User: My target is a STAS/SEC14 domain-containing protein from Alphaproteobacteria, and I have a 63-residue minibinder for it.

Target sequence: MISVETTSNNSILIITPQGPLERQDFETIGKEFDQAIVSSGKVTGLMIKMKSFPGWENFEAIATHLSFVAGHHRLIERIAVATDNSFLKLVPGLASYFVHPKIQVFDLSETEQAISWLETGVR

Starting binder: MKTVKEEVKEFLEEMKKYAEGRSEKAVEIIEFLEKRVEEGEDDENTLGTFALHAFLAVAHALQ

The predicted pose of the binder on its target:
Amino acid sequence: MISVETTSNNSILIITPQGPLERQDFETIGKEFDQAIVSSGKVTGLMIKMKSFPGWENFEAIATHLSFVAGHHRLIERIAVATDNSFLKLVPGLASYFVHPKIQVFDLSETEQAISWLETGVR
Amino acid sequence: MKTVKEEVKEFLEEMKKYAEGRSEKAVEIIEFLEKRVEEGEDDENTLGTFALHAFLAVAHALQ
């Protein structure tokens, strides 16, 4: 289960996981992603706000998550992970060796700084 | 020099070793990801997300 928001210029998606991820969560994100492309011509960045990773409801959710990334990763320039969780703060260092989008971690209190970085690439 | 696929396979194995004896669900998720790699995934970005998903499974198990 997730909550999805967009910034006022529709160039940044803000995702807040609220419980274990399901296939329909990625359908919702995909719709918001596609609407942002229509509205502003691009998705500049993605913010994921979470205190902890809530897991997946089932293997279908994992497969759908992987398919979502395969279909959208080339359309995302930057990803901000906003969290106070010590394991999730390791994500940027890990991901830089395996994925092409630029990924940075921010504290949950740093939402405005994260949005600024997603828009400009400058931290 | 290792390929991205070789690096991802090694990372999945390391995460699985860490998850063994700690979380049966994390091990099952990592084995699912290993199967997807062995089924012929070659896109480097997609392979990288397998590594990230394995890390997330371990992180979830430890919370």
């Amino acid at each position: 289960m997730i909550s999805v928001e967009t910034t006022s210029n529709n160039s940044i998606l803000i995702i807040t996981p609220q419980g274990p991820l399901e296939r329909q969560d990625f359908e919702t994100i995909g719709k918001e992603f596609d609407q942002a492309i229509v509205s502003s011509g691009k998705v500049t960045g993605l913010m994921i706000k979470m205190k902890s990773f809530p897991g997946w409801e089932n293997f279908e959710a994992i497969a759908t998550h992987l398919s979502f990334v395969a279909g959208h990763h080339r359309l995302i320039e930057r990803i901000a992970v906003a969290t106070d969780n010590s394991f999730l703060k390791l994500v940027p260092g890990l991901a830089s060796y395996f994925v092409h989008p630029k990924i940075q971690v921010f504290d949950l209190s740093e939402t405005e700084q994260a949005i600024s970085w997603l828009e400009t690439g400058v931290r | 020099m290792k390929t991205v696929k070789e690096e991802v396979k090694e990372f999945l194995e390391e995460m699985k070793k860490y998850a063994e004896g700690r979380s049966e669900k994390a091990v099952e998720i990592i084995e699912f990801l290993e199967k997807r790699v062995e089924e012929g995934e070659d896109d480097e970005n997609t392979l990288g997300t397998f590594a990230l998903h394995a890390f997330l499974a371990v992180a979830h198990a430890l919370q």

What is the site like?

Expert: It is mostly helical and hydrophobic. The binder's third helix lies across it, from target H73 and R74 at one end to target F53 and F87 at the other. The second helix meets target W56, F59, I62 and L66, and the first meets target L94 and F98. None of these binders has been made or tested; all structures and binding effects are predictions.

User: Does N45R hurt binding?

Expert: No, predicted binding is essentially unchanged. Binder N45, at the start of helix 3, rests against target H73. Arginine keeps that contact and reaches target F98, but brings a positive charge near target R74, while binder V8 and A51 lose touch with F98. The gains and losses may cancel. The starting design remains the incumbent, the best so far and the base for the next mutant.

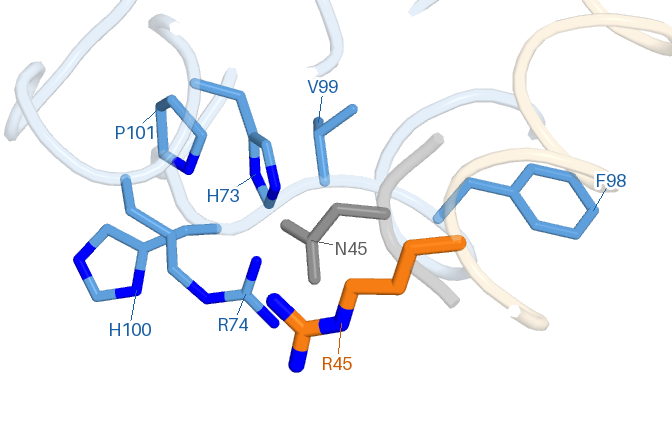
Binder change N45R near target H73, R74 and F98, with the old side chain gray, the new one orange and target residues blue. Throughout, dashed lines are the polar contacts of just the one model drawn; only those that persist from model to model count as bonds in the text.

User: Does N45D weaken or strengthen binding?

Expert: It strengthens predicted binding. Aspartate still lies against target H73, and now also hydrogen-bonds to it and forms a salt bridge with target R74. Binder T49 picks up target A70 as well. Aspartate is about the size of asparagine, so the likely benefit is a negative charge facing a basic patch. This mutant becomes the incumbent.

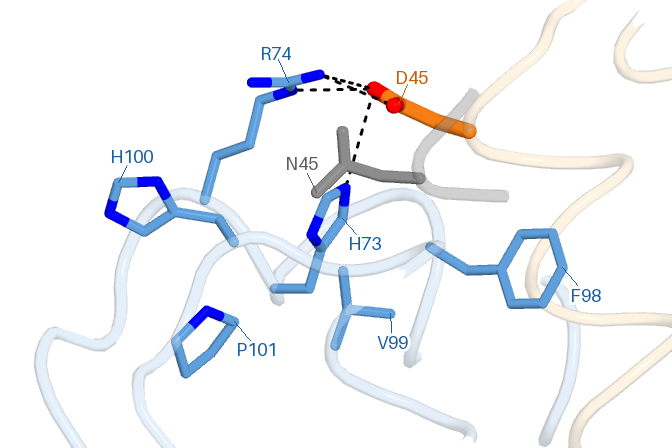
Binder change N45D near target H73, R74 and F98.

User: Quick question: do F11L and L33M together make it bind better?

Expert: No, it is predicted to bind worse. In helix 1, binder F11 contacts target L94, whereas leucine contacts target F98. In helix 2, binder L33 sits against target L66, whereas methionine only grazes target I62. Looser hydrophobic packing could explain the drop, though neither change is isolated. Both are dropped.

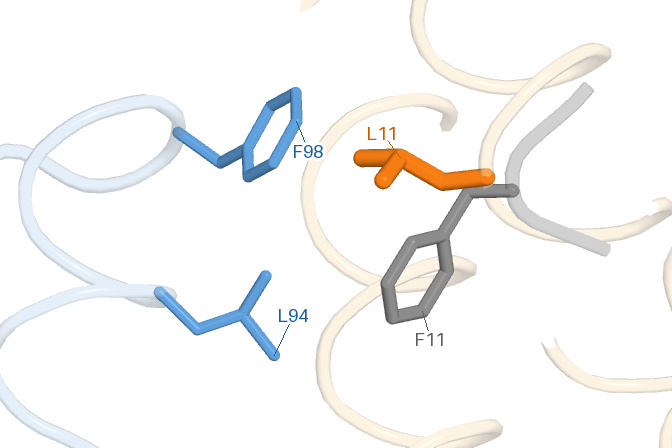
Binder change F11L with target L94 and F98.

User: Can I order I29F without worrying about losing binding?

Expert: No, binding is expected to drop. Binder I29, in helix 2, nestles against target W56 and I62. With phenylalanine, the binder cannot be placed reliably, so there are no new contacts to explain the loss. The incumbent stays.

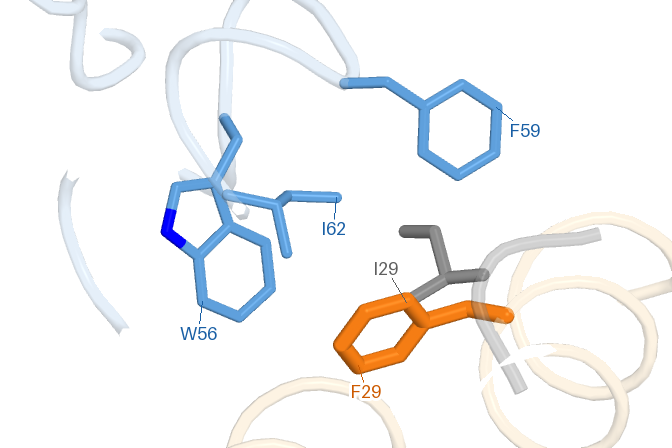
Binder change I29F with target W56, F59 and I62.

User: Does I29A hurt binding?

Expert: Yes, it hurts predicted binding. Alanine is probably too short to reach target W56 and I62 as isoleucine does, but that is an inference, since this complex is also uncertain. The binder keeps I29.

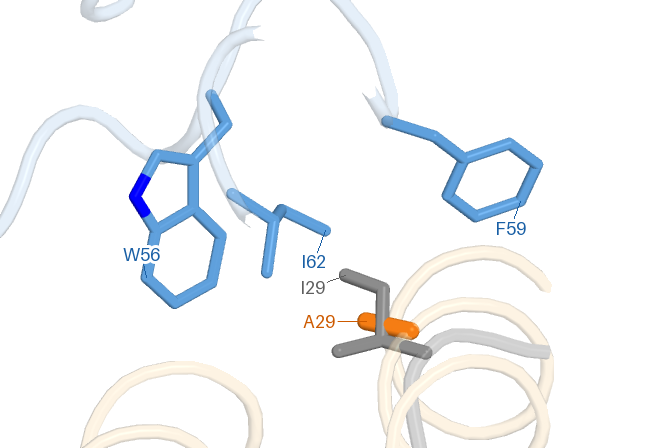
Binder change I29A with target W56, F59 and I62.

User: Does I29L with L52V weaken or strengthen binding?

Expert: It weakens predicted binding. Leucine has the size of binder I29 but branches differently, which might alter the fit against target W56 and I62. Valine shortens binder L52, a helix 3 residue that only brushes target V91 and L94. The mutant has no dependable modelled arrangement, and either change could be responsible. Neither is kept.

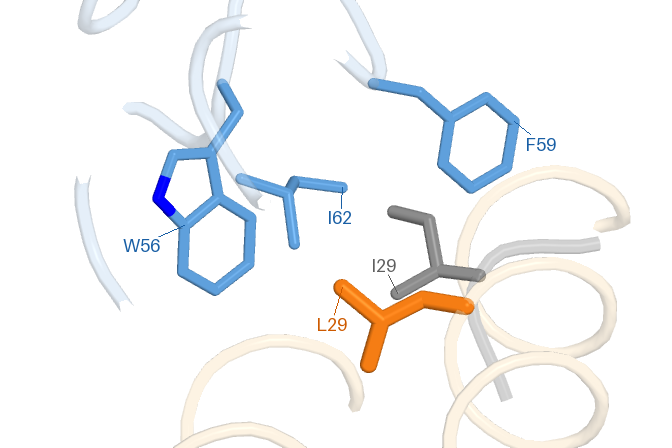
Binder change I29L with target W56, F59 and I62.

User: Do L52F and A59S make it bind better?

Expert: No, computed binding gets worse. Phenylalanine at binder position 52 stays as marginal to target V91 and L94 as leucine. Further along helix 3, serine sits more fully against target F87 than alanine does, and binder Q63 gains a hydrogen bond to target S52. These contacts do not explain the decline, and the incumbent stands.

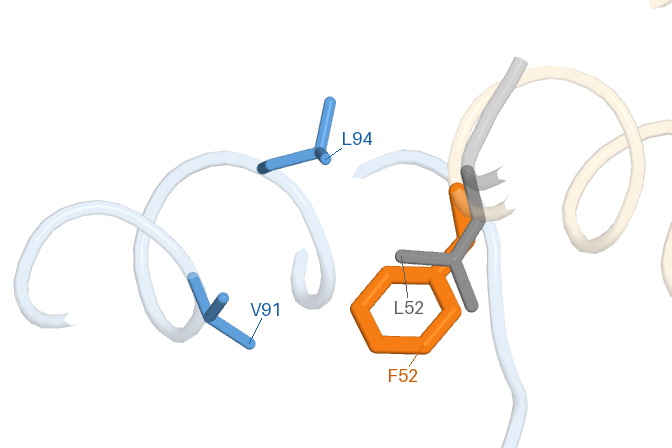
Binder change L52F with target V91 and L94.

User: Can I order E28D without losing binding?

Expert: Yes, binding is predicted to hold steady. Binder position 28, in helix 2, only skims target F59 with either acid, so its length probably matters little. Binder L52 gains a contact with target V99, to no evident benefit. The incumbent still carries only N45D.

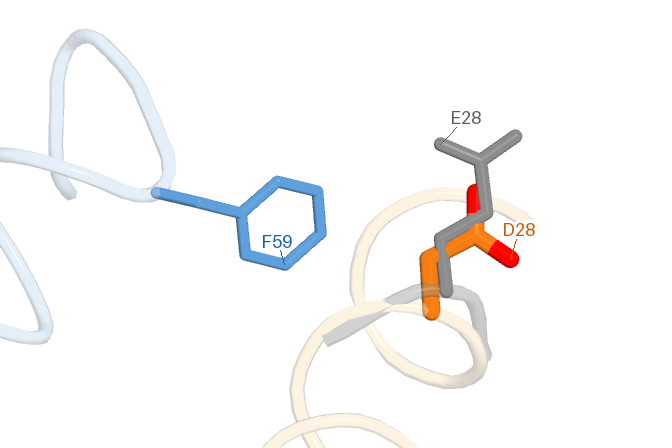
Binder change E28D beside target F59.

User: Do F55L and H60Q together hurt binding?

Expert: No, they are predicted to help. Both lie in helix 3. Binder F55 spreads over target F87, L90, V91 and L94, while the smaller leucine settles against target L94 and A95. Binder H60 hydrogen-bonds to the backbone of target F53 and touches target P54 and G55; glutamine instead lies against F53 and bonds to the P54 backbone. Binder F11 also shifts from target L94 to F98, and binder Q63 adds packing against target F53.

Leucine may seat the helix better, and flexible glutamine may suit the backbone of the target loop, but the credit belongs to the pair. Both join N45D in the incumbent.

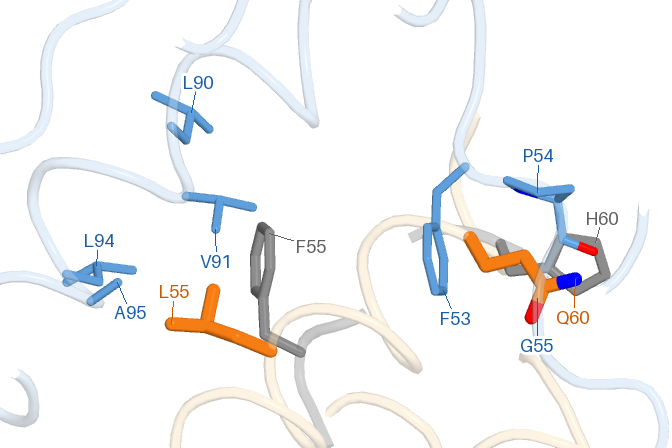
Binder changes F55L and H60Q with target F53, P54, G55, L90, V91, L94 and A95.

User: Does F50I weaken or strengthen binding?

Expert: It strengthens modelled binding. Either side chain at this helix 3 position contacts target L66, so the visible differences are in the neighbours: binder T49 now reaches target L66, and binder L52 reaches target A95. Replacing the ring with a compact hydrophobic group plausibly lets the helix fit more closely. F50I is carried forward.

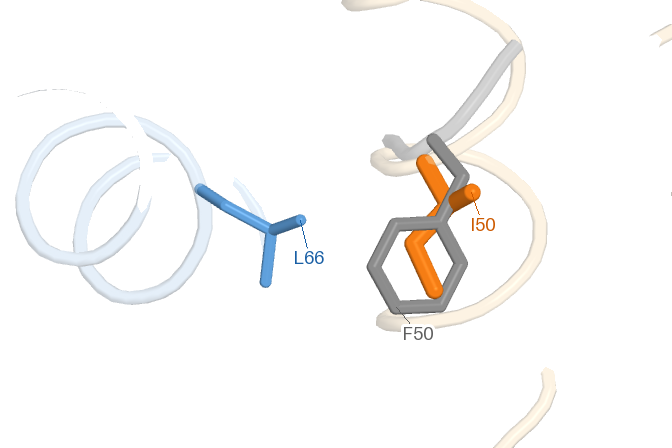
Binder change F50I beside target L66.

User: Quick question: do E14T and T49G improve binding?

Expert: Yes, predicted binding goes up. Binder position 14, in helix 1, has no consistent target contact before or after. Binder T49, in helix 3, presses on target L66 and V69, which glycine hardly reaches. Meanwhile binder D45 gains target A70, binder T46 gains target L66, and binder V8 regains target F98. Removing a side chain may let its neighbours approach, although a contribution from E14T cannot be excluded. Both enter the incumbent.

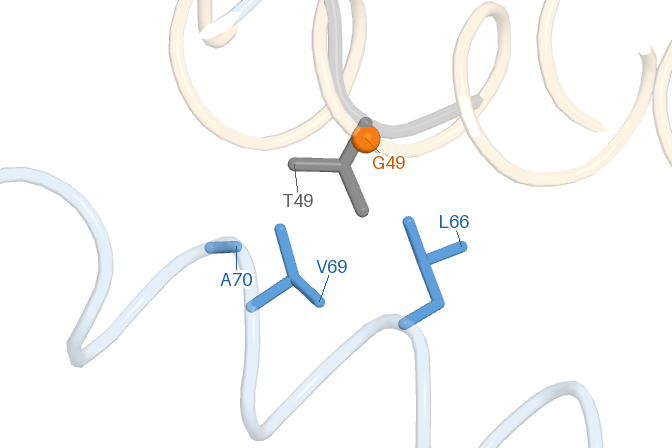
Binder change T49G with target L66, V69 and A70.

User: Can I order D45R with L56R without worrying about binding?

Expert: No, binding is predicted to fall sharply. Binder D45 pairs with target H73 and R74, and binder L56, in helix 3, lies against the rings of target F53 and W56. The mutant's placement is unreliable, but it presumably trades a salt bridge for repulsion and pushes a charge into a hydrophobic patch. Arginine at position 45 is about level with asparagine in the starting design, which hints that L56R adds to the damage without establishing it. Neither is kept.

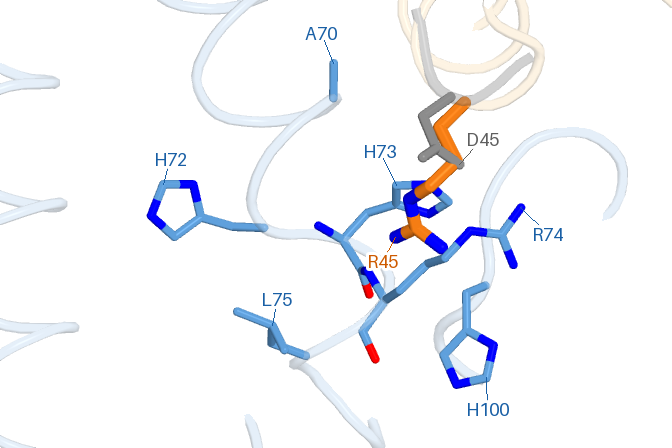
Binder change D45R, laid onto the earlier design's pose, near target A70, H73 and R74.

User: Does L55I hurt binding?

Expert: No, computed binding is essentially unchanged. Isoleucine keeps leucine's contacts with target V91, L94 and A95 and adds target F98. This hydrophobic surface seems to accept either branching pattern. The incumbent retains L55.

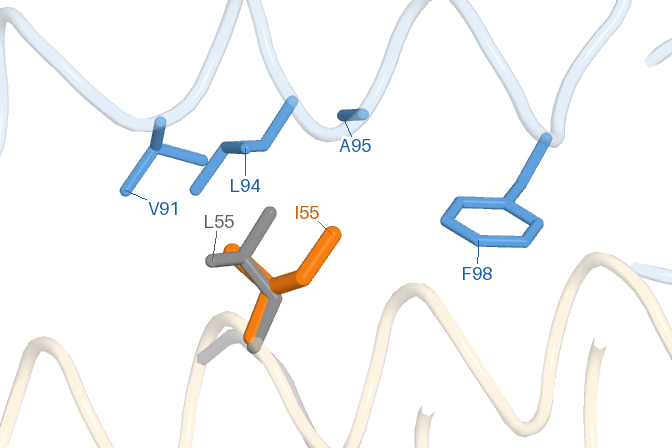
Binder change L55I with target V91, L94, A95 and F98.

User: Does H53Y weaken or strengthen binding?

Expert: It greatly weakens predicted binding. Binder H53, in the middle of helix 3, fits among target W56, H65 and L66, hydrogen-bonding to H65 and to the L66 backbone. Tyrosine keeps those neighbours and the H65 bond and reaches target V69, but its backbone bond moves to target H65. Elsewhere, binder V8, L52 and L55 lose target F98, V69 and A95, respectively. The longer side chain may prop the interface apart despite looking well connected locally. H53 stays.

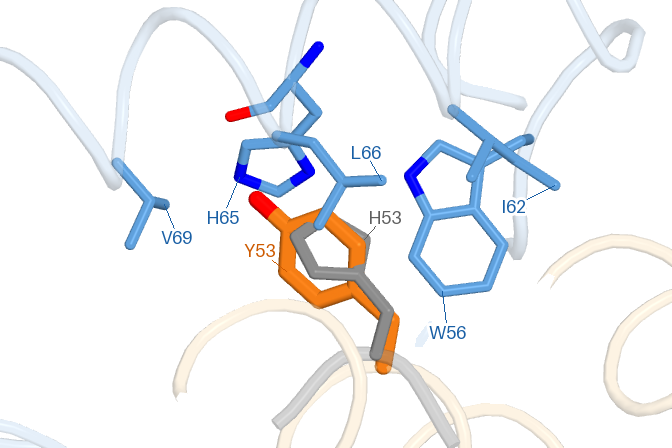
Binder change H53Y with target W56, I62, H65, L66 and V69.

User: Does E7F make it bind better?

Expert: No, predicted binding stays about the same. Binder E7, in helix 1, lies against target Y97 and hydrogen-bonds to it. Phenylalanine contacts target F98 instead, while binder V8 loses that residue. This looks like an even trade, and the incumbent keeps E7.

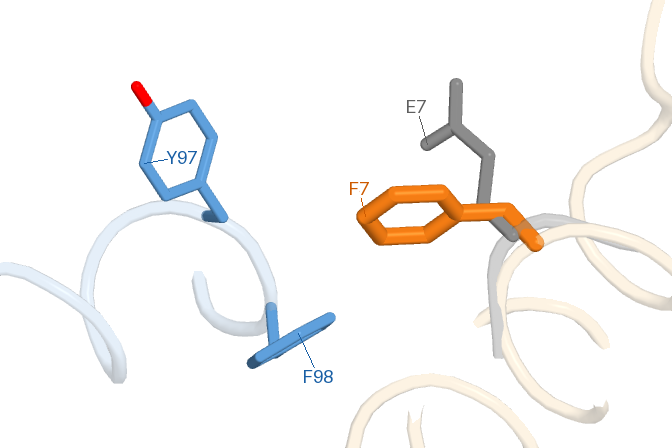
Binder change E7F with target Y97 and F98.

User: Can I order I29F on the current incumbent without losing binding?

Expert: Yes, binding is expected to hold steady. Phenylalanine keeps isoleucine's contacts with target W56 and I62 and adds target N58 and F59. Binder F32, L33 and L52 gain target A63, I62 and A95, respectively, while binder V8 loses target F98. The same change lowers predicted binding on the design carrying only N45D, so tolerance for the ring apparently depends on the rest of the interface. With no clear gain, I29 stays.

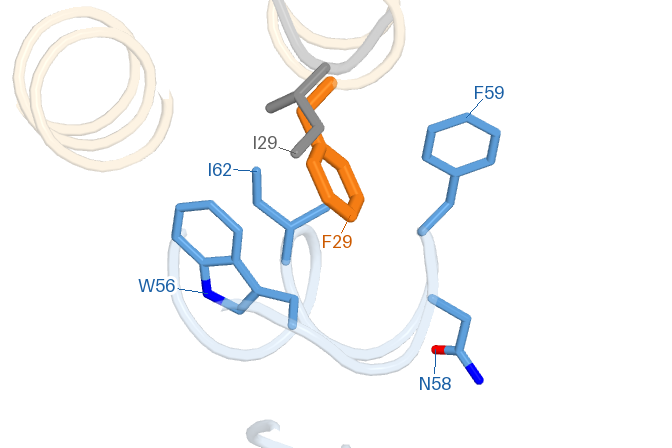
Binder change I29F with target W56, N58, F59 and I62.

User: Which design comes out best overall?

Expert: The incumbent with E14T, N45D, T49G, F50I, F55L and H60Q. It is predicted to bind far better than the start, and its interface is modelled with confidence.

Final binder: MKTVKEEVKEFLETMKKYAEGRSEKAVEIIEFLEKRVEEGEDDEDTLGGIALHALLAVAQALQ

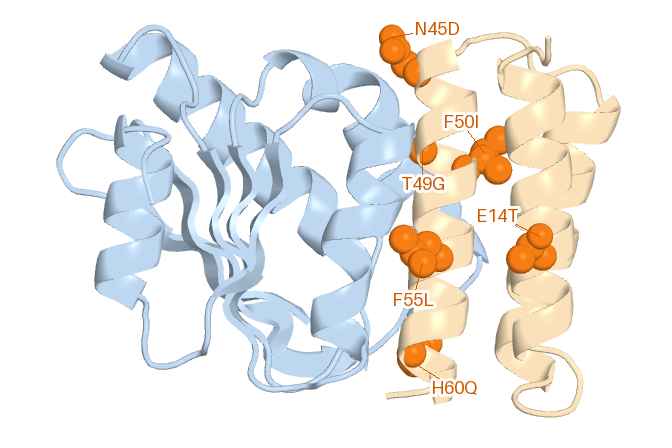
The whole final complex, with the target pale blue, the binder pale orange and side chains that differ from the start as orange spheres.

User: What does this target want from a binder?

Expert: The predictions favor a closely fitting third helix with polar anchors along it. On the binder, that means aspartate at 45 for target H73 and R74, histidine at 53 for target H65 and the L66 backbone, and glutamines at 60 and 63 for the backbone of target P54 and F53.

Between the anchors they favor compact hydrophobic side chains: isoleucine at 50 for target L66, leucine or isoleucine at 55 for target V91, L94 and A95, and leucine at 56 for target F53 and W56, with glycine leaving room at 49. The support for G49, Q60, L56 and the smaller residue at 55 comes from paired changes, and that for Q63 from contacts alone. On the flanks, binder I29 and F32 cover target W56, F59 and I62, while binder V8 and F11 cover target F98.

The predictions argue most strongly against tyrosine at binder position 53 and arginines at 45 and 56 together, and also against trimming I29 to alanine. Extra contacts at one residue are a poor guide, so judge a change by how the whole interface fits afterward.